# Edits to a nanobody designed against a DUF4268 domain protein

Target, a DUF4268 domain-containing protein from Verrucomicrobiota: MKKVFPLVSERHKPARLVEQIKGEVKKYLKRERNKSLPDDHDYWGFNCRLGQESGSAKVCHEKEIGKSLDHALAEGWKAIYLEILVEPRKRRSK

Starting binder, a 126-residue nanobody: QVQLVESGGGLVQAGDSLRLSCAASGRTSSYGTTGWFRQALGKEREFVAVILLRLGLAYYTDSVKGRFTISRDNAKNTVYLQMNSLKPEDTAVYYCARSNSDTVDFDNPEGEFNYWGQGTQVTVSS

The site centred on the target's N-terminal strand, M1 to P6, and the loop from V8 to E10, with Q52 to G55, K78, A79 and Y81 nearby. The binder's CDR3 ran along the strand, with CDR2 alongside. Numbering is sequential along each chain, not by an antibody scheme, and every edit was in the binder.

All structures and outcomes here were computed, and none was measured.

## Round 1: L52I

L52I was predicted to improve binding over the starting design. In CDR2, L52 had made no lasting contact, and isoleucine only grazed target V4. Binder R54 and L57 gained contacts with target E10 and K78, respectively, so the branched side chain may have helped by repositioning the loop. The edit was kept.

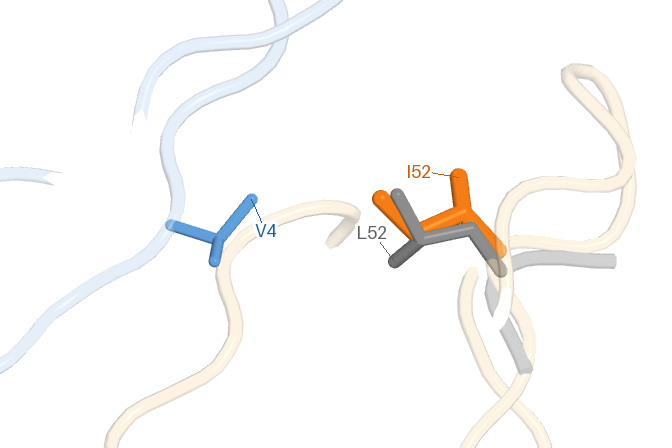
L52I beside target V4, with the old side chain in gray, the new one in orange and the target in blue. Only one of the repeated predictions is pictured each time, with dashes for its possible hydrogen bonds; the text goes by what most predictions agree on, which may be fewer bonds.

## Round 2: Y31S and V104I

On this prediction, Y31S with V104I made binding stronger. Serine in CDR1 gave up the tyrosine's contact with target E10. In CDR3, I104 retained the backbone hydrogen bond and side-chain contact with target V4, while binder Y59 gained target E53. Isoleucine's extra carbon plausibly suited the nonpolar V4, but neither edit was tested alone. Both were carried forward.

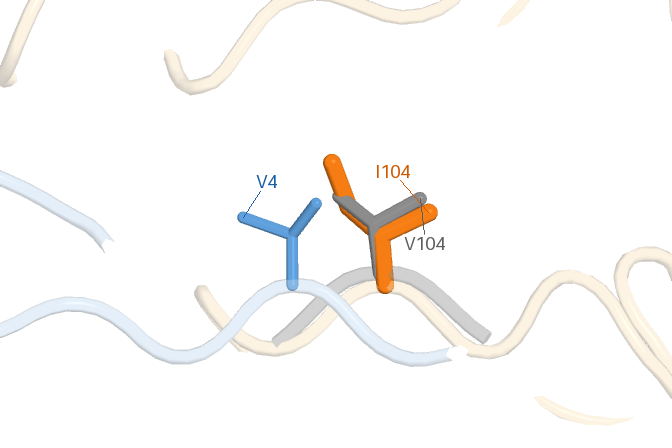
V104I with target V4.

## Round 3: Y59F

Y59F seemed, in the model, to hurt binding and was dropped. This CDR2 ring still lay against target V4 and E53, so the contacts did not explain the loss. The missing hydroxyl may have suited the polar surroundings of E53.

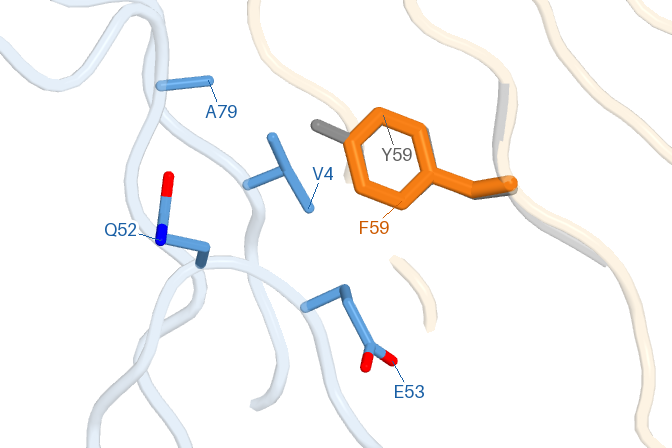
Y59F among target V4, Q52, E53 and A79.

## Round 4: R54N and D102M

When introduced together, R54N and D102M had little predicted effect on binding. Asparagine in CDR2 lost the arginine's salt bridge and contact with target E10, while methionine in CDR3 stayed against target P6. The salt bridge appeared dispensable, unless one edit offset the other. Neither was kept.

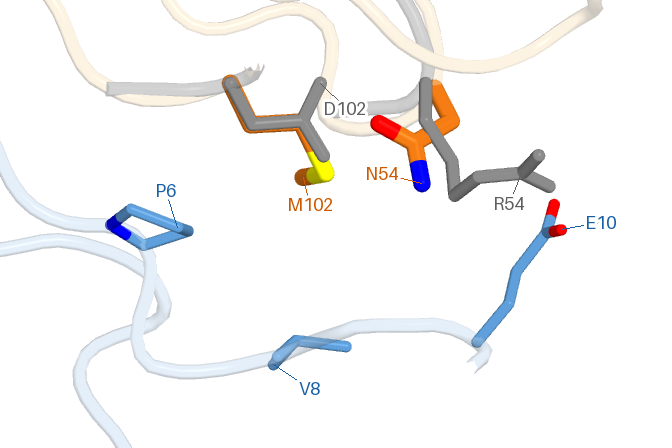
R54N and D102M with target P6, V8 and E10.

## Round 5: Y59S

Under Y59S, the modelled interaction was strongly disfavoured, and the edit was rejected. Serine reached neither target V4 nor E53. Binder L57 also lost target K78, although binder T103 gained target K3. Since phenylalanine had cost less, the ring probably mattered more than the hydroxyl.

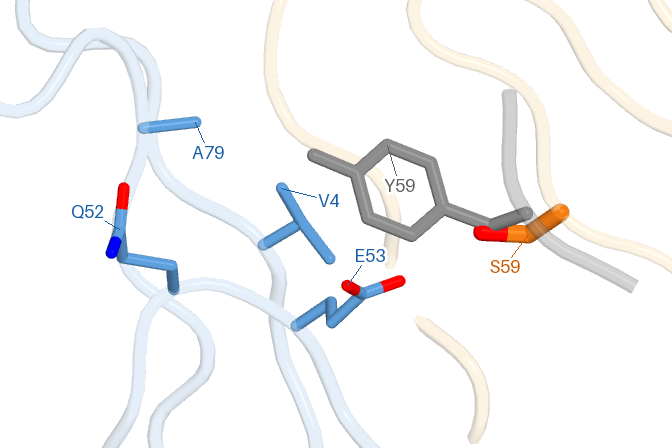
Y59S with target V4, Q52, E53 and A79.

## Round 6: F106M

F106M produced much looser predicted binding than the best design so far and was discarded. In CDR3, F106 had bridged target K2, V4 and Y81. Methionine held only K2, including the backbone hydrogen bond, and binder L57 and Y59 lost target K78 and E53, respectively. A flexible chain apparently could not replace the broad aromatic face.

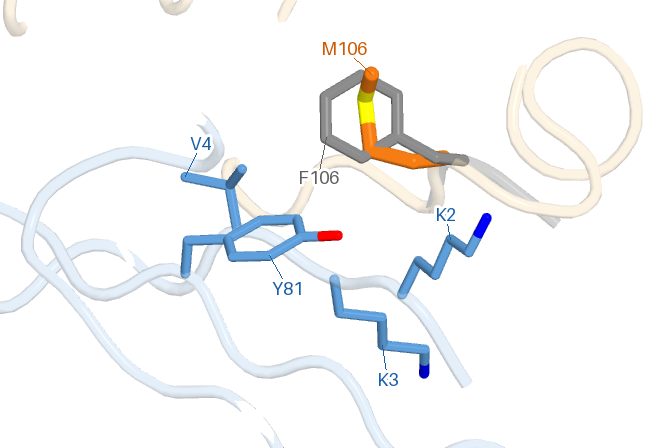
F106M with target K2, K3, V4 and Y81.

## Round 7: R54Q and D102F

With R54Q and D102F, predicted binding got much worse, and neither was retained. Glutamine lost the salt bridge to target E10 and merely brushed target V8. Phenylalanine stayed on target P6, but binder L57 left target K78. Because round 4 had tolerated losing the salt bridge, the rigid ring at 102 was the likelier, though unproven, cause.

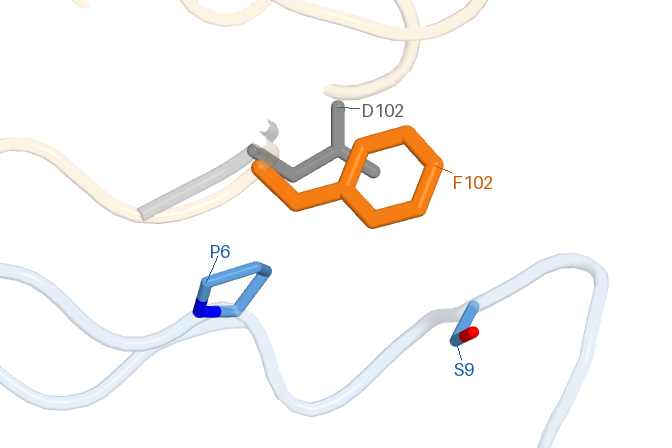
D102F near target P6 and S9.

## Round 8: R54K and D107Y

R54K with D107Y was predicted to make binding much weaker, and the pair was dropped. Lysine kept the positive charge but only skimmed target V8 and E10. In CDR3, D107 had hydrogen-bonded to the backbone of target M1 and K2, whereas tyrosine retained just a faint contact with K2. Losing this hold on the strand's end may have contributed.

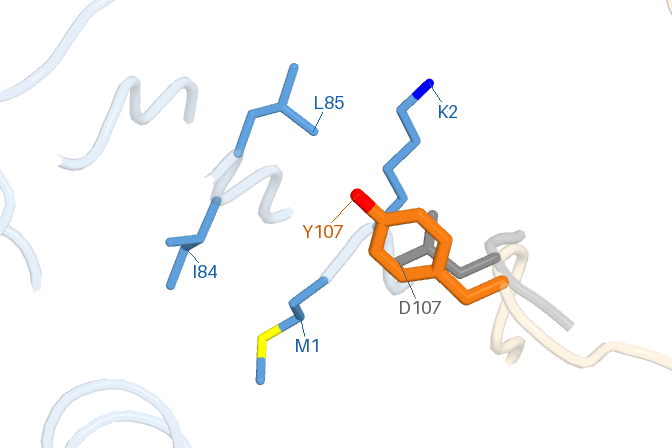
D107Y with target M1, K2, I84 and L85.

## Round 9: T103W and I104W

T103W with I104W appeared to hurt predicted binding severely, and both were rejected. These CDR3 positions kept their contacts with target F5 and V4, respectively, and W103 also reached target E24. Binder CDR2 gained contacts at target P6 and V8 but lost those of L57 with target K78 and Y59 with target E53. Two bulky rings may have shifted the binder on the strand.

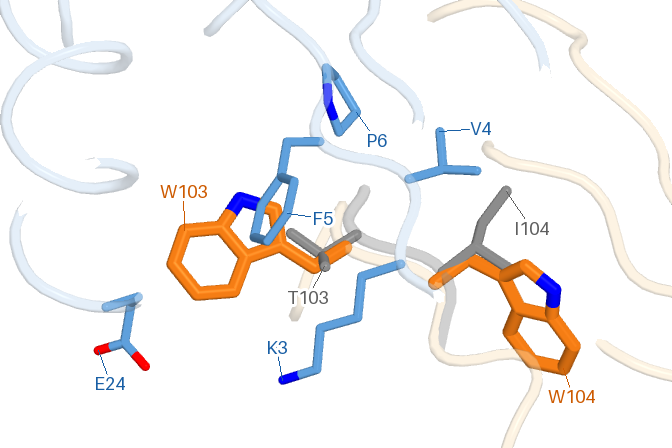
T103W and I104W with target K3 to P6 and E24.

## Round 10: L55I and D107E

Introduced into this binder, L55I and D107E left predicted binding about the same, and neither was adopted. Isoleucine in CDR2 preserved the contacts with target V8 and K78. Glutamate still touched target M1 and K2, though it hydrogen-bonded only to the M1 backbone. Conserving hydrophobicity at 55 and charge at 107 seemed sufficient.

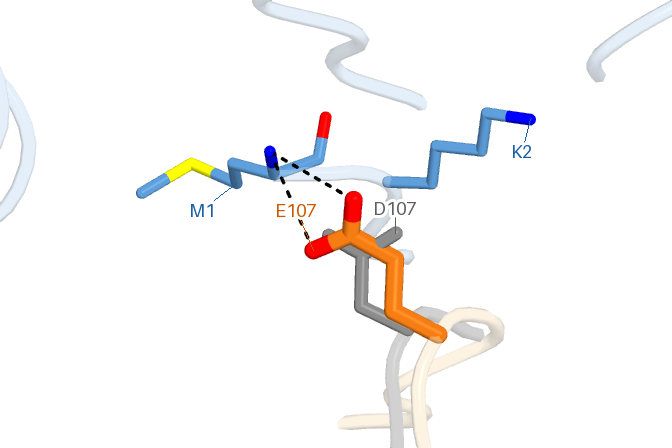
D107E with target M1 and K2.

## Round 11: D102I

Under D102I, interaction with the target was predicted to be heavily disfavoured, so aspartate stayed. Isoleucine still met target P6, but binder L57 and Y59 lost target K78 and E53. As methionine had been tolerated in round 4, hydrophobicity alone was an unlikely cause. Branching near the backbone, like the ring tried in round 7, may have fitted poorly.

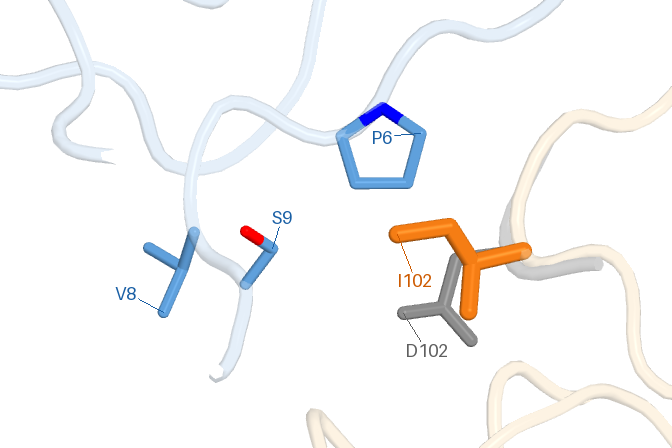
D102I with target P6, V8 and S9.

## Round 12: R54Y and T103Y

R54Y with T103Y gave looser modelled binding than the best design so far and was set aside. Y54 spread over target V8, S9 and E10 without the salt bridge, and Y103 touched target K3 as well as F5. Binder S30 gained a hydrogen bond to target E10. These additions apparently did not offset the loss, again, of the contacts with target K78 and E53.

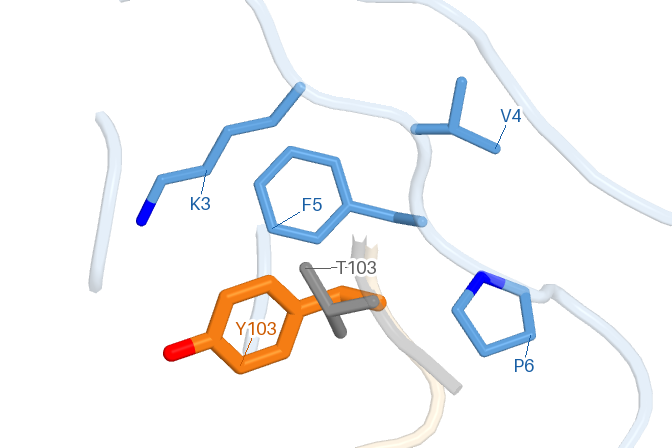
T103Y along target K3 to P6.

## Round 13: D105K and F106Y

For D105K with F106Y, predicted binding got far worse, and both were discarded. The complex could not be modelled reliably, so the new contacts were unknown. Binder D105 had rested against target K3, where a lysine could be repelled, and F106Y added a hydroxyl to a ring that had lain against target V4 and Y81. Either could have been responsible.

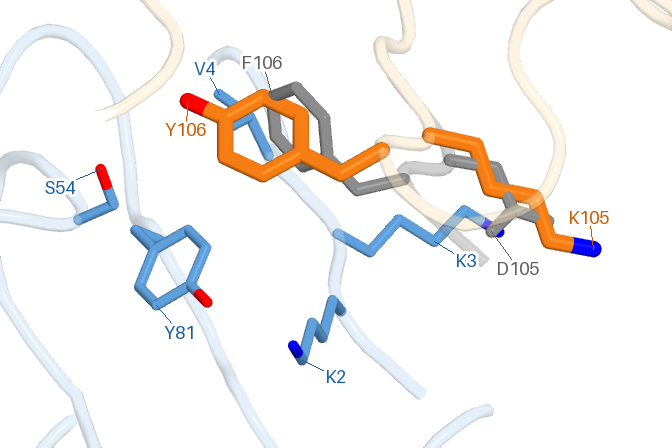
D105K and F106Y with target K2, K3, V4, S54 and Y81.

## Round 14: S99G and E112N

By this prediction, S99G with E112N strengthened binding, and both were carried forward. Neither CDR3 position had a persistent target contact before or after. Binder R54 exchanged its salt bridge with target E10 for a hydrogen bond to the backbone of target V8 and a contact with S9. The benefit was presumably indirect, perhaps through loop shape, and could not be assigned to either edit.

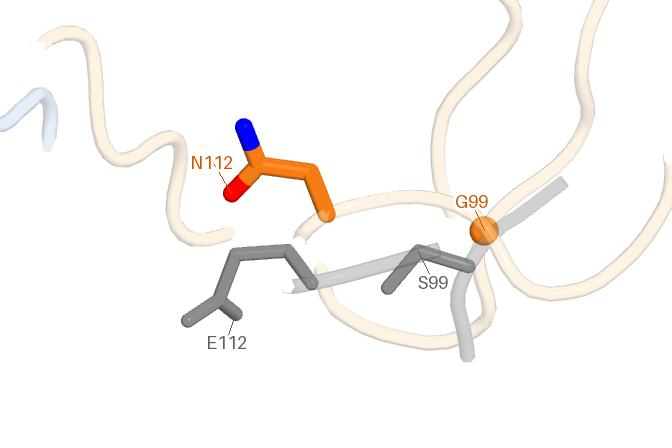
S99G and E112N, with no target residue near enough to be drawn.

## Round 15: Y59A and D107V

Y59A with D107V seemed to hurt modelled binding badly and was not kept. Alanine lost target V4 and E53, as serine had. Valine still touched target M1 and K2 but could not hydrogen-bond to their backbone through its side chain. Binder R54, L55 and L57 each lost contact too. Removing the ring at 59 might alone have accounted for the result.

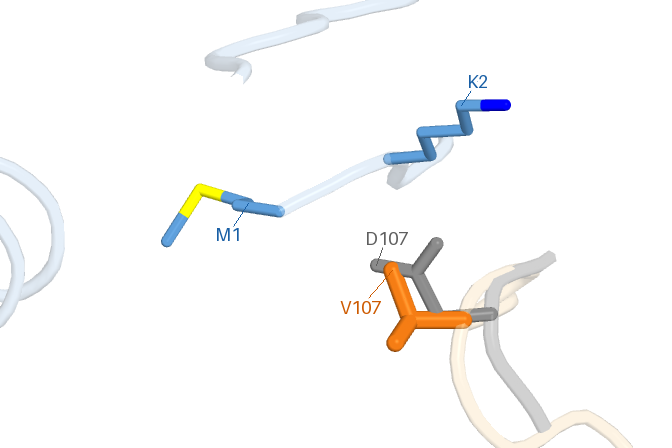
D107V with target M1 and K2.

## Round 16: I104T

When introduced alone, I104T greatly impaired predicted binding and was rejected. Threonine kept the backbone hydrogen bond with target V4 but lost the side-chain contact, and binder R54 returned from target V8 to its salt bridge with E10. Strand pairing was apparently not enough without a nonpolar side chain against V4.

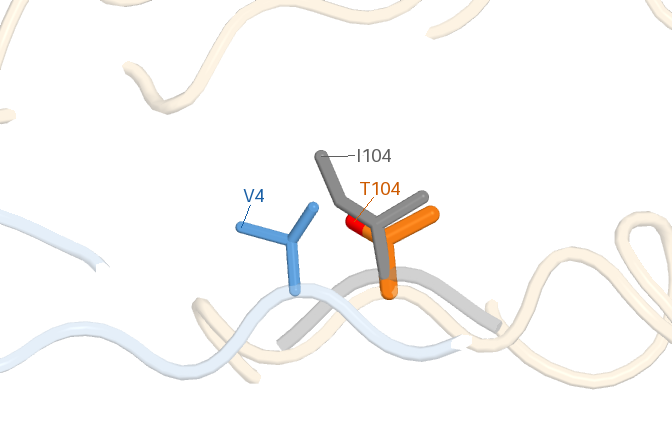
I104T beside target V4.

## Round 17: Y59F and F106L

Under Y59F with F106L, the computed interaction was strongly disfavoured, and the pair was dropped. F59 kept target V4 and E53, while L106 held target K2 and Y81 but missed V4. Y59F alone had cost less in an earlier design, suggesting that leucine added to the loss. Like methionine, it failed to span all three partners.

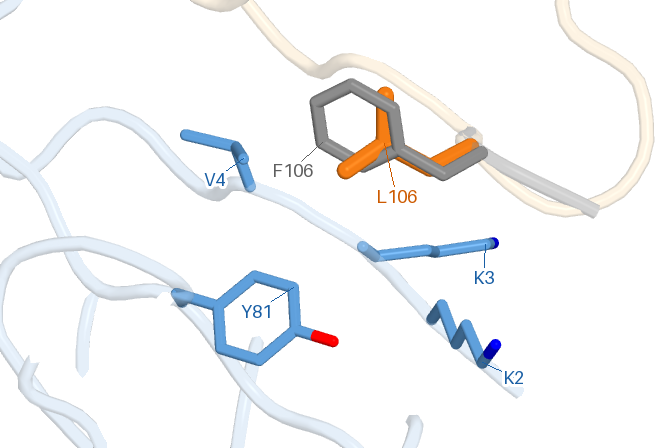
F106L with target K2, K3, V4 and Y81.

## Round 18: R54T

R54T gave predicted binding roughly equivalent to that of the best design so far and was not adopted. Threonine lost the hydrogen bond to target V8 and the contacts with V8 and S9, only grazing E10. This single edit indicated that the arginine's contacts contributed little overall.

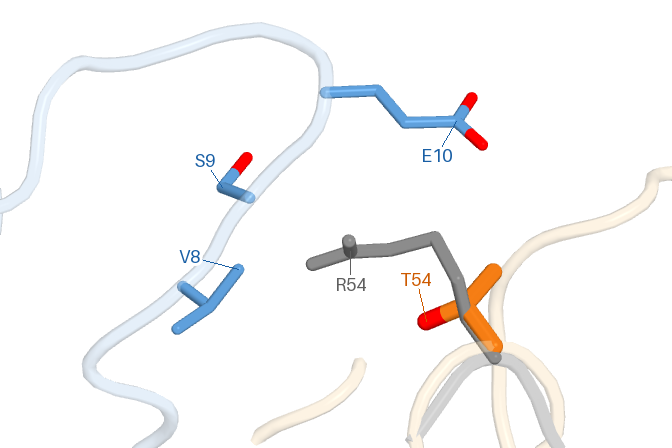
R54T with target V8, S9 and E10.

## Round 19: L57V and D105T

With L57V and D105T, predicted binding became much worse, and neither was kept. V57 in CDR2 still touched target K78, and T105 still touched target K3. However, binder K65 in the framework lost its hydrogen bond to target S54, and binder R54 moved back to the E10 salt bridge. Either the shorter side chain at 57 or the missing negative charge beside target K3 could have been responsible.

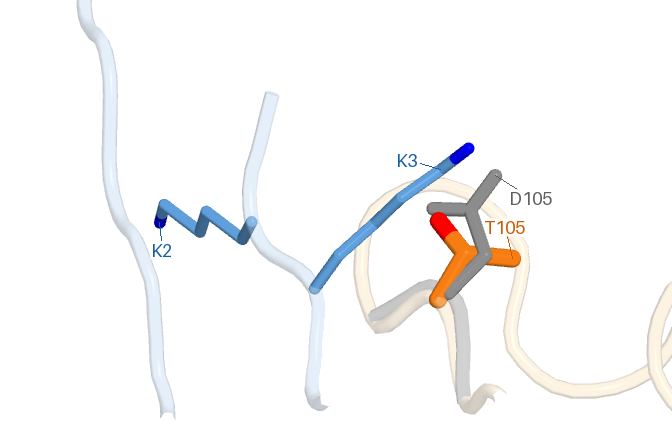
D105T with target K2 and K3.

## The final design

The best design overall came from round 14 and carried Y31S, L52I, S99G, V104I and E112N. It was predicted to bind far better than the starting design, and its interface was modelled with confidence.

Final binder: QVQLVESGGGLVQAGDSLRLSCAASGRTSSSGTTGWFRQALGKEREFVAVIILRLGLAYYTDSVKGRFTISRDNAKNTVYLQMNSLKPEDTAVYYCARGNSDTIDFDNPEGNFNYWGQGTQVTVSS

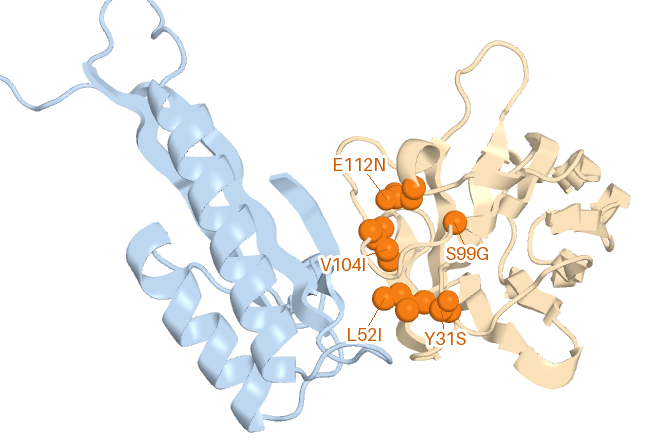
The final complex, with the target in pale blue, the binder in pale orange and the side chains that differ from the start as orange spheres.

## What this target wants from a binder

The predictions favoured a CDR3 paired with the target's N-terminal strand through backbone hydrogen bonds from binder 104 to target V4 and binder 106 to target K2. They favoured a medium-sized nonpolar side chain at 104, phenylalanine at 106 to span target K2, V4 and Y81, and tyrosine at 59 against target V4 and E53. Less certainly, because the edits came in pairs, they favoured aspartate at 105, an acidic residue at 107 and threonine at 103.

In CDR2, the preferred models had isoleucine at 52, leucine or isoleucine at 55, and leucine at 57 against target K78. Position 54 did not need its salt bridge, and changes away from the interface, at 99 and 112, helped as a pair.

The predictions argued against removing the rings at 59 and 106, placing polar threonine at 104 or isoleucine at 102, and probably against large aromatics at 102 to 104. Extra contacts near target P6 to E10 did not rescue designs that lost their hold on target K78 and E53.